# Reading a nanobody interface, mutation by mutation

The target was a type I restriction modification DNA specificity domain-containing protein.

Target sequence, possibly a single domain of that protein: MSRDHEIPLGTLCEVKAGPSGSLLDNLHEGPDGVPVISPPDLTDDHKVDTRRLRRVPWDGAKRLSRFSLREGDILVVRQGTLGRLALVGAEHATWFYGSSCLRIRPQRDRVLPEYLVSYLSYPPVQRYMLGQSIPGTVPSLNSAMLNELPVTVPPLDRQHAVVEALADVDARIRIQRQMADRLEALRPAIFGELIQGVRRT

Starting nanobody, numbered straight along the chain: EVQLVESGGGLVQAGESLRLSCAASGSISSFRIMGWYRQPPGKQREGVAAITWTGNTNYAESVKGRFAISKANAKNTVYLQMNSLRPEDTAVYYCKVSRIFDSYWGQGTQVTVSS

This is the structural model for those sequences.
Amino acid sequence: MSRDHEIPLGTLCEVKAGPSGSLLDNLHEGPDGVPVISPPDLTDDHKVDTRRLRRVPWDGAKRLSRFSLREGDILVVRQGTLGRLALVGAEHATWFYGSSCLRIRPQRDRVLPEYLVSYLSYPPVQRYMLGQSIPGTVPSLNSAMLNELPVTVPPLDRQHAVVEALADVDARIRIQRQMADRLEALRPAIFGELIQGVRRT
Amino acid sequence: EVQLVESGGGLVQAGESLRLSCAASGSISSFRIMGWYRQPPGKQREGVAAITWTGNTNYAESVKGRFAISKANAKNTVYLQMNSLRPEDTAVYYCKVSRIFDSYWGQGTQVTVSS
Repeated sequence: MSRDHEIPLGTLCEVKAGPSGSLLDNLHEGPDGVPVISPPDLTDDHKVDTRRLRRVPWDGAKRLSRFSLREGDILVVRQGTLGRLALVGAEHATWFYGSSCLRIRPQRDRVLPEYLVSYLSYPPVQRYMLGQSIPGTVPSLNSAMLNELPVTVPPLDRQHAVVEALADVDARIRIQRQMADRLEALRPAIFGELIQGVRRT
Repeated sequence: EVQLVESGGGLVQAGESLRLSCAASGSISSFRIMGWYRQPPGKQREGVAAITWTGNTNYAESVKGRFAISKANAKNTVYLQMNSLRPEDTAVYYCKVSRIFDSYWGQGTQVTVSS
């Protein structure tokens, strides 16, 4: 698509940095409280891993109410593993996000969250987004940089088609990985059965 | 494809000013970052100044307050105004323009600042 149809991200989305670290000094791994999504919880396939979530205590959660997540939000790491990102699902609604993240909230009637995740994760876009710093400074990502990011925004029906096609590819990749995992597990099982047979004689 | 030609370099004394120009062979309106880099003698190329498609500017700390980047889309040209020049500003200065998926460099212009 022509570069003339690019739109600044900030006109399509609300971008908000996570809370200061002092608002999160009571994070814990216990079962009580409201989950806080942090960079280690973001997966390579742009999802939220809930197995080791940390939480703020219920009595501290009110201080964080303006950092509450909604379905369709996108989290992007701004410190540490810069540019790592994930899509927030319905099951994560009302949770919070950590100080090392920026939250992107798309206007869904203009840009689909799934389309935007695909766009932001595309390597040339990642390089551009993280390479805007003047050389000689530490690479960084902040709200101002995200708001300026050029976004190619096709009509919604084309966004849906792109999202559907990529979802089909991802589903096939998952099946192939599951097959490979099963074959890897088979090797030691076969060896173990064969060697146990030899030992019985 | 776009070709970039820098001009305006030369030999000056410390404290003087120079204005560099980077003329593009085509429209620069589609580029999202336009910038100036320099390579001092015996050192790696370093960033100097950048201007984004929305007009935001960034400067290396060593040139802040002395250098100013600008662009004129109608003339397909990027400028670097260099004031209060110091001997340590001596370098080959390069123009670079970037879109998300491609970028182009100029050939460079020498700036030499004598004490």

All the structures and effects we will discuss came from computer prediction, and real binding could differ.

## 1. S30A/N58D

We began with two binder mutations. S30, in CDR1, had no lasting contact with the target, while N58, in CDR2, lay against the target's loop residue I134.

The candidate scored level with the starting design, which remained the incumbent. Neither A30 nor D58 held a steady contact, and the binder's W53 picked up packing against target E6. The touch on I134 was apparently dispensable.

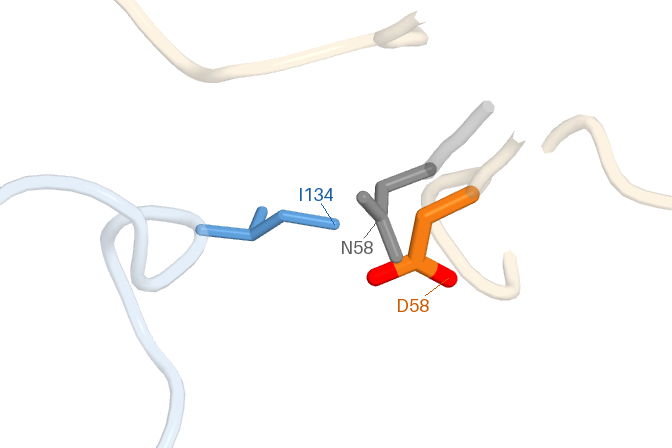
N58D beside target I134, with the old side chain in gray, the new one in orange and the target in blue, as in all close-ups. Here and below, any dashes link polar atoms that lie close in one sampled model; the text follows the consensus of the predictions, so the two can differ.

## 2. T52D

Binder T52, in CDR2, packed against the target's helical residue E148 and hydrogen-bonded to it. This candidate put an aspartate there.

It scored far below the incumbent, and the model could not place it on the target with confidence. The likely trouble was charge: a hydroxyl can donate a hydrogen bond to glutamate, whereas a second carboxylate would repel it.

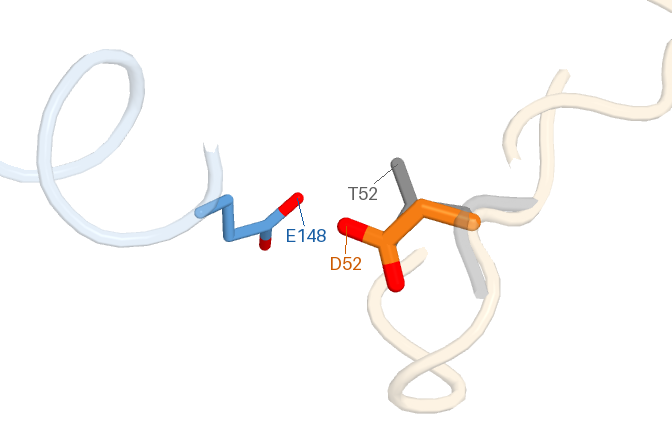
T52D near target E148, with the variant overlaid on the incumbent's pose.

## 3. I33V/Y59N

In CDR1, binder I33 rested on Y128 and Q132 of a target helix. In CDR2, Y59 only grazed target I134. They became valine and asparagine.

The pair scored about even with the incumbent and was not kept. V33 reached the same two target residues, N59 had no regular partner, and binder W53 again met target E6. Valine is isoleucine less one carbon, and it seemed to preserve what mattered in that packing.

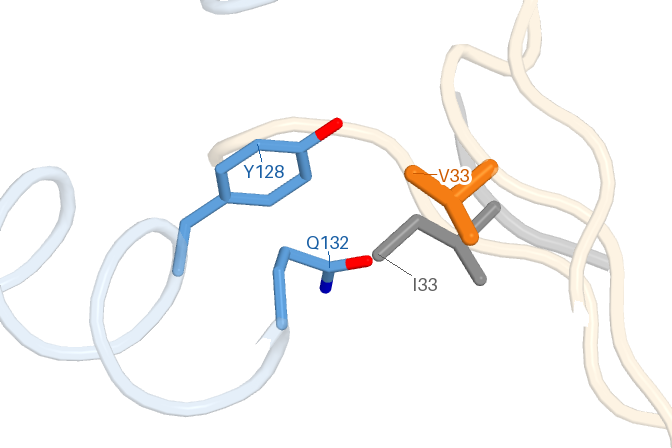
I33V with target Y128 and Q132.

## 4. T54A

Binder T54 was another CDR2 residue that both packed on target E148 and hydrogen-bonded to it. Alanine took away its hydroxyl and a methyl group.

The result scored below the incumbent, with no dependable pose. Alanine's side chain cannot hydrogen-bond, so we can reasonably suspect that the grip on E148 suffered.

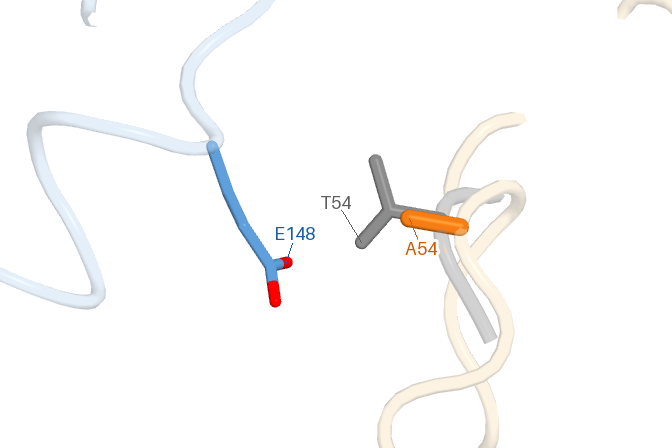
T54A near target E148, superimposed on the incumbent's pose.

## 5. I100T/F101Y

Now to CDR3. Binder I100 sat on a largely hydrophobic target patch made of P124, V125, Y128 and P150, and its neighbor F101 lay on target Y122 and P124. Each was exchanged for a residue with a hydroxyl.

This candidate scored on a par with the incumbent, which stayed. T100 kept only V125 as a packing partner but formed a hydrogen bond to target E6, while Y101 packed as phenylalanine had. Perhaps the new bond made up for the lost packing, helped by threonine sharing isoleucine's branched shape.

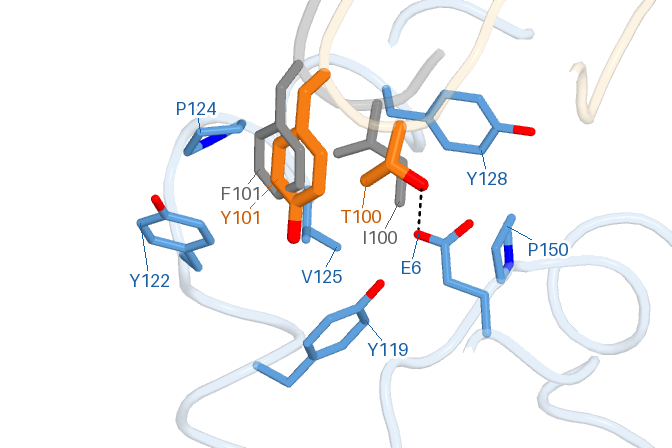
I100T/F101Y among target E6, Y119, Y122, P124, V125, Y128 and P150.

## 6. W53M/I100F

Binder W53, in CDR2, spread across the target's strand residues I7, P8 and P150 and hydrogen-bonded to the backbone of E148. It became methionine, while I100, on the hydrophobic patch, became phenylalanine.

Together they scored far below the incumbent, and no convincing complex emerged. Methionine lacks tryptophan's broad face and ring NH, and phenylalanine may have been too bulky for its site. Either mutation, or both, could have been responsible.

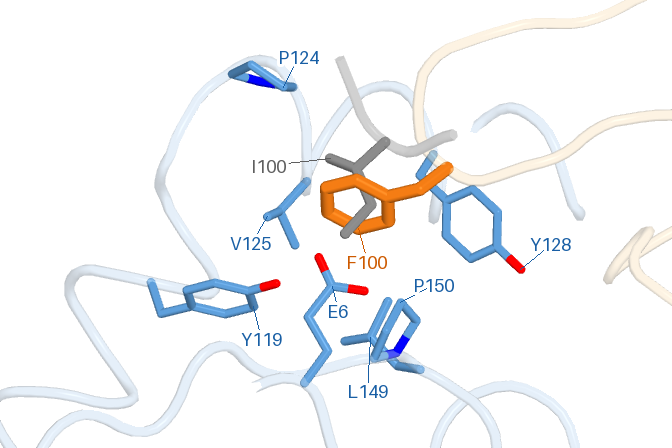
I100F surrounded by target E6, Y119, P124, V125, Y128, L149 and P150.

## 7. T54Y

We returned to binder T54 and its hydrogen bond with target E148, this time substituting tyrosine.

The candidate scored below the incumbent, and its placement was uncertain. Tyrosine has a hydroxyl too, but carries it at the far end of a large ring. Taken with the alanine result, this suggested that the position needs a hydrogen-bond donor close to the backbone.

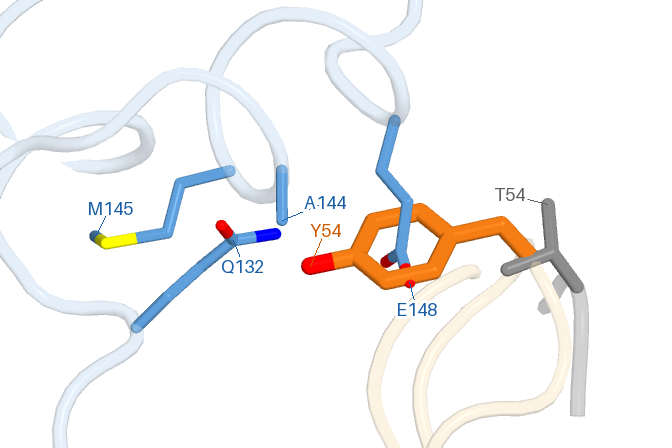
T54Y, overlaid on the incumbent's pose, with target Q132, A144, M145 and E148.

## 8. W53M/F101Y

Here methionine again replaced the binder tryptophan that covered target I7, P8 and P150. Its companion mutation added a hydroxyl to F101, the ring on target Y122 and P124.

This combination scored far below the incumbent and yielded no reliable pose. F101Y had been tolerated in candidate 5, and both candidates carrying W53M had done badly. Suspicion therefore fell on the loss of tryptophan, although that mutation was never tested alone.

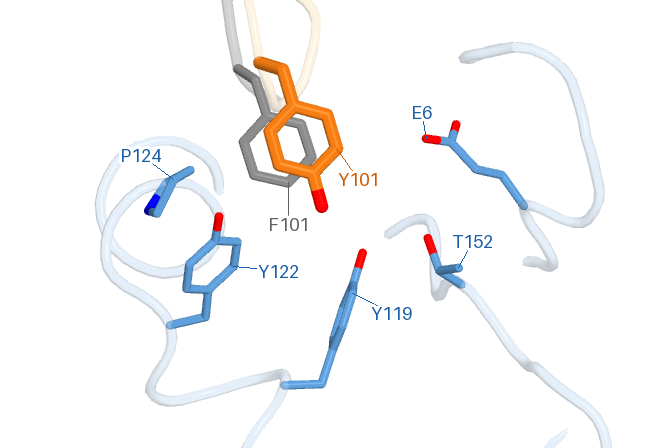
F101Y with target E6, Y119, Y122, P124 and T152.

## 9. Y59L

Binder Y59, which just brushed target I134, was changed on its own to leucine.

The candidate scored much the same as the incumbent and was set aside. L59 had no persistent contact with the target. As in candidate 3, this position at the edge of the interface seemed to have little need of its aromatic ring.

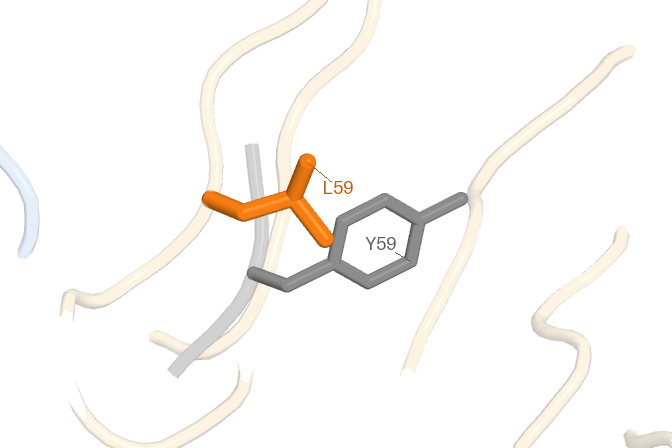
Y59L, with no target residue near enough to be shown.

## 10. I100A

Next, binder I100 was trimmed to alanine, leaving a single methyl where it had met target P124, V125, Y128 and P150.

That one mutation scored far below the incumbent, and the model found no trustworthy arrangement. Threonine had offered a hydrogen bond in exchange for reduced packing. Alanine could offer no such trade, and probably left the hydrophobic patch poorly covered.

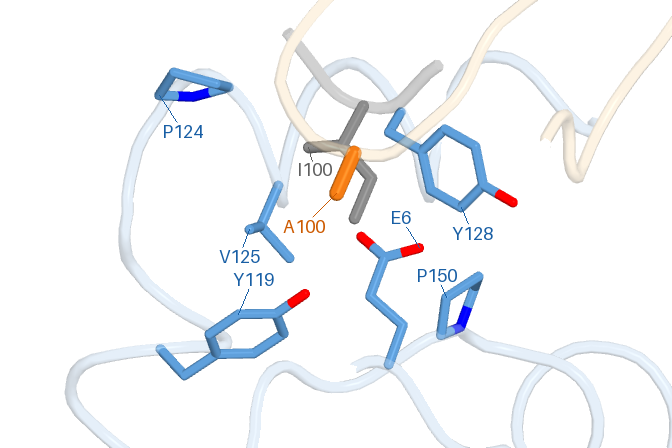
I100A facing target E6, Y119, P124, V125, Y128 and P150.

## 11. I100G

This candidate put glycine at binder position 100, removing the whole side chain that had rested on the same patch.

It too scored far below the incumbent, without a confident fit to the target. Glycine may have loosened CDR3, but missing side-chain bulk was the simpler explanation, since it covered alanine as well.

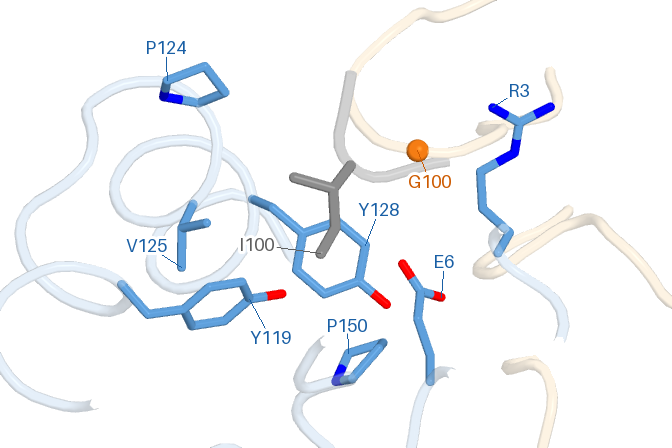
I100G, superimposed on the incumbent's pose, with target R3, E6, Y119, P124, V125, Y128 and P150.

## 12. R32I/N56S

Binder R32, in CDR1, made a salt bridge with target E6, hydrogen-bonded to the backbone of target R3, and packed on Y128 and P150. Binder N56, in CDR2, touched and hydrogen-bonded to target E148. They became isoleucine and serine.

The double mutant scored far below the incumbent, and its pose was unresolved. Isoleucine cannot form a salt bridge, and serine may have been too short to reach E148. With both changed at once, we could not divide the blame.

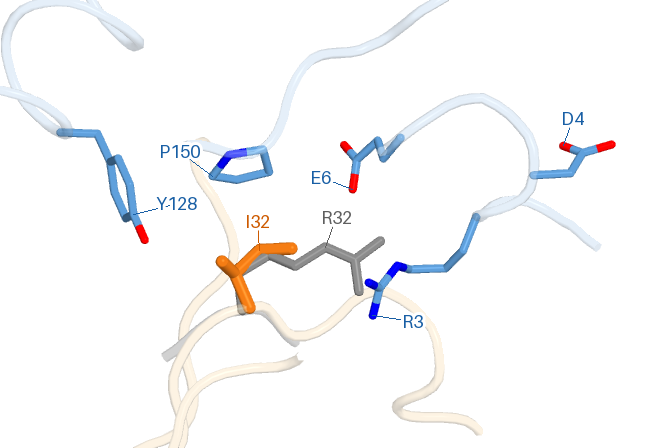
R32I near target R3, D4, E6, Y128 and P150.

## 13. I100A/F101N

These mutations shrank both of the binder's hydrophobic CDR3 contacts: I100 on the patch around target V125, and F101 on target Y122 and P124.

The candidate scored far below the incumbent, again with no credible pose. A small polar asparagine would be expected to cover those rings poorly. But I100A had already caused a large drop by itself, so we learned little about position 101.

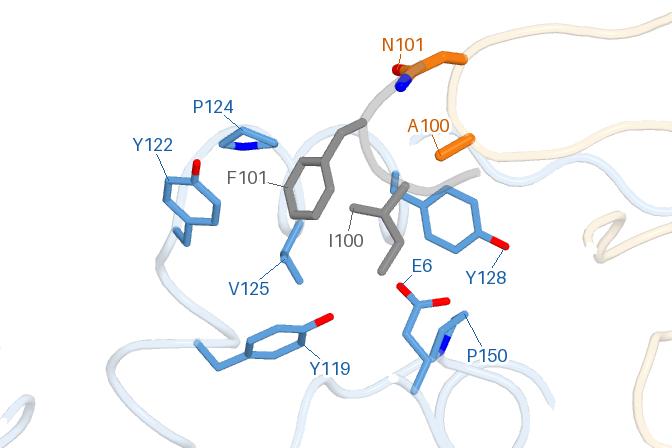
I100A/F101N with target E6, Y119, Y122, P124, V125, Y128 and P150.

## 14. I33H

Back in CDR1, histidine replaced binder I33, the residue resting on target Y128 and Q132.

This candidate scored far above the incumbent and took its place, so I33H was carried forward. H33 packed on the same two target residues. Binder W53 gained contact with target E6, but it had also done so in candidates 1 and 3, to no benefit. The contacts therefore did not explain the gain. Possibly a flat, polar ring suited a tyrosine and a glutamine better than aliphatic isoleucine or valine did.

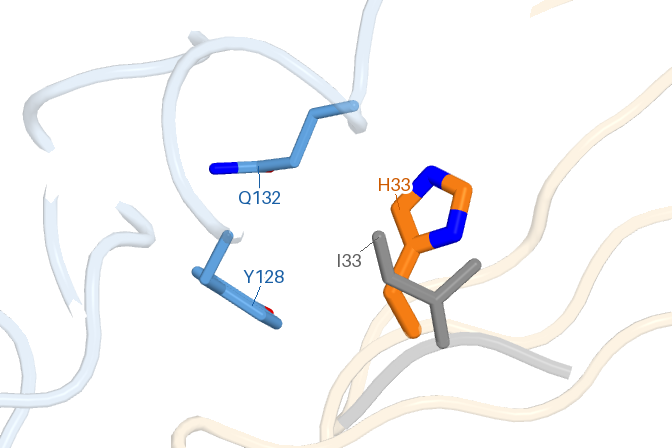
I33H against target Y128 and Q132.

## 15. R99F/I100Y

In the new incumbent, binder R99 in CDR3 only skimmed target Y128, while I100 packed on P124, V125 and Y128. Both were given aromatic side chains.

They scored far below the incumbent, and the model could not settle on a pose. As in candidate 6, a large ring at position 100 might have crowded the patch, though each time a second mutation clouded the reading.

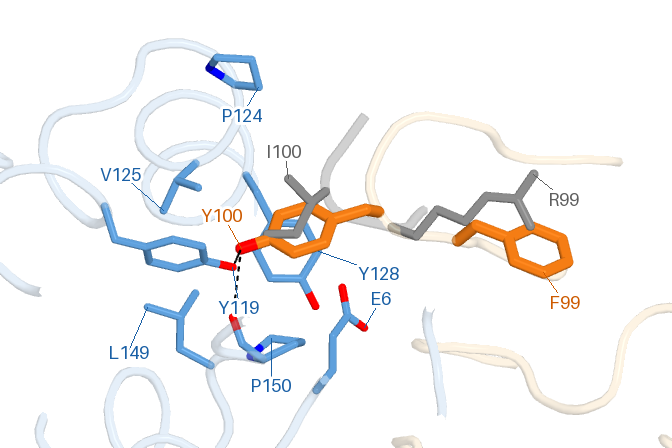
R99F/I100Y with target E6, Y119, P124, V125, Y128, L149 and P150.

## 16. K96S/R99G

Two positively charged CDR3 residues were replaced here. Binder K96 had made only glancing contact with target G131, and R99 with target Y128.

The candidate scored below the incumbent. S96 had no steady partner, G99 lay faintly against target R3 and Y128, and binder R32 regained its hydrogen bond to the R3 backbone. Such small changes in contact hardly accounted for the drop. The lost charge or a more flexible loop may have mattered.

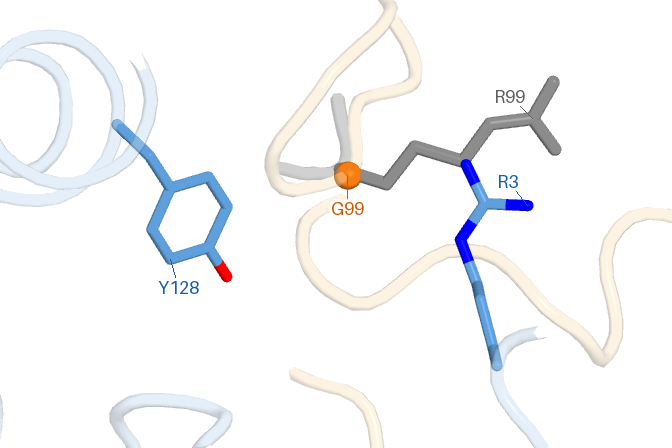
R99G near target R3 and Y128.

## 17. T52S

Binder T52, still hydrogen-bonded to target E148, lost its methyl group and became serine.

This one scored level with the incumbent and was not adopted. S52 kept the hydrogen bond and also packed on E148. The methyl apparently contributed little, and a small neutral residue was accepted where aspartate had not been.

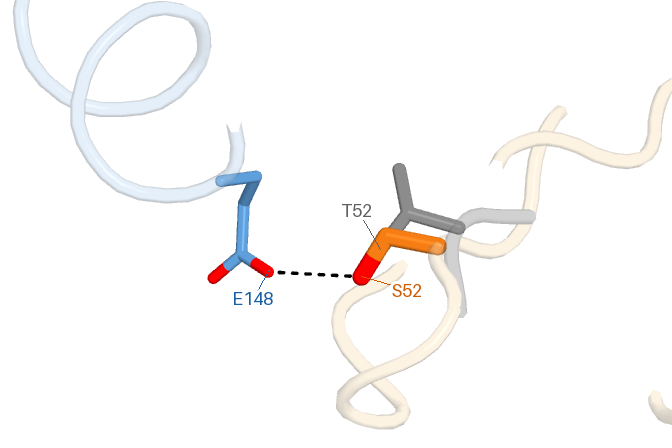
T52S beside target E148.

## 18. T52F/Y59S

Phenylalanine now replaced binder T52, giving up the hydroxyl that bonded to target E148. Serine replaced Y59, which had no stable target contact in the incumbent.

The pair scored above the incumbent, and both mutations were kept. F52 packed on E148 without the hydrogen bond, S59 stayed clear of the target, and binder T54 gained packing on target P8. Since earlier mutations at position 59 had made little difference, F52 was the likelier contributor, but it was not isolated. Evidently the hydrogen bond at 52 was replaceable, which supported charge repulsion as aspartate's problem.

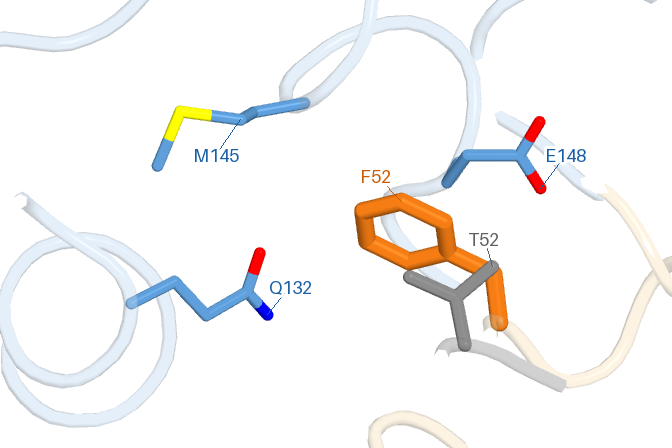
T52F with target Q132, M145 and E148.

## What this target wants from a binder

The best design was candidate 18, carrying I33H/T52F/Y59S. It scored far above the starting nanobody, and its interface was predicted with confidence.

Final sequence: EVQLVESGGGLVQAGESLRLSCAASGSISSFRHMGWYRQPPGKQREGVAAIFWTGNTNSAESVKGRFAISKANAKNTVYLQMNSLRPEDTAVYYCKVSRIFDSYWGQGTQVTVSS

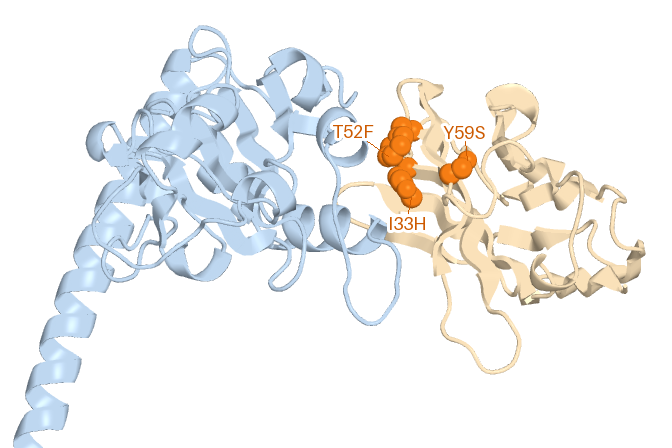
The whole final complex, with the target in pale blue, the binder in pale orange and the side chains that differ from the start as orange spheres.

The predictions favored histidine at binder position 33, against target Y128 and Q132, which gave the largest gain. Around target E148 they favored neutral side chains: T54 and N56 as compact hydrogen-bond donors, and at position 52 a residue that could be small and polar or, in the best design, aromatic.

They also supported keeping binder R32 for its salt bridge to target E6, and W53 for its broad cover of target E6, I7, P8 and P150, though neither was mutated alone. In CDR3 they favored a medium-sized, branched residue at 100 on target P124, V125, Y128 and P150, with an aromatic ring kept at 101 on Y122 and P124. In the final model, binder S98 also packed on target Y128 and K96 hydrogen-bonded to the backbone of G131. Binder positions 30, 58 and 59 looked permissive.

The predictions argued against a negative charge at binder position 52, alanine or tyrosine at 54, and alanine or glycine at 100. Less firmly, because the mutations came in pairs, they discouraged large rings at 100, methionine at 53, and removing K96 and R99 together.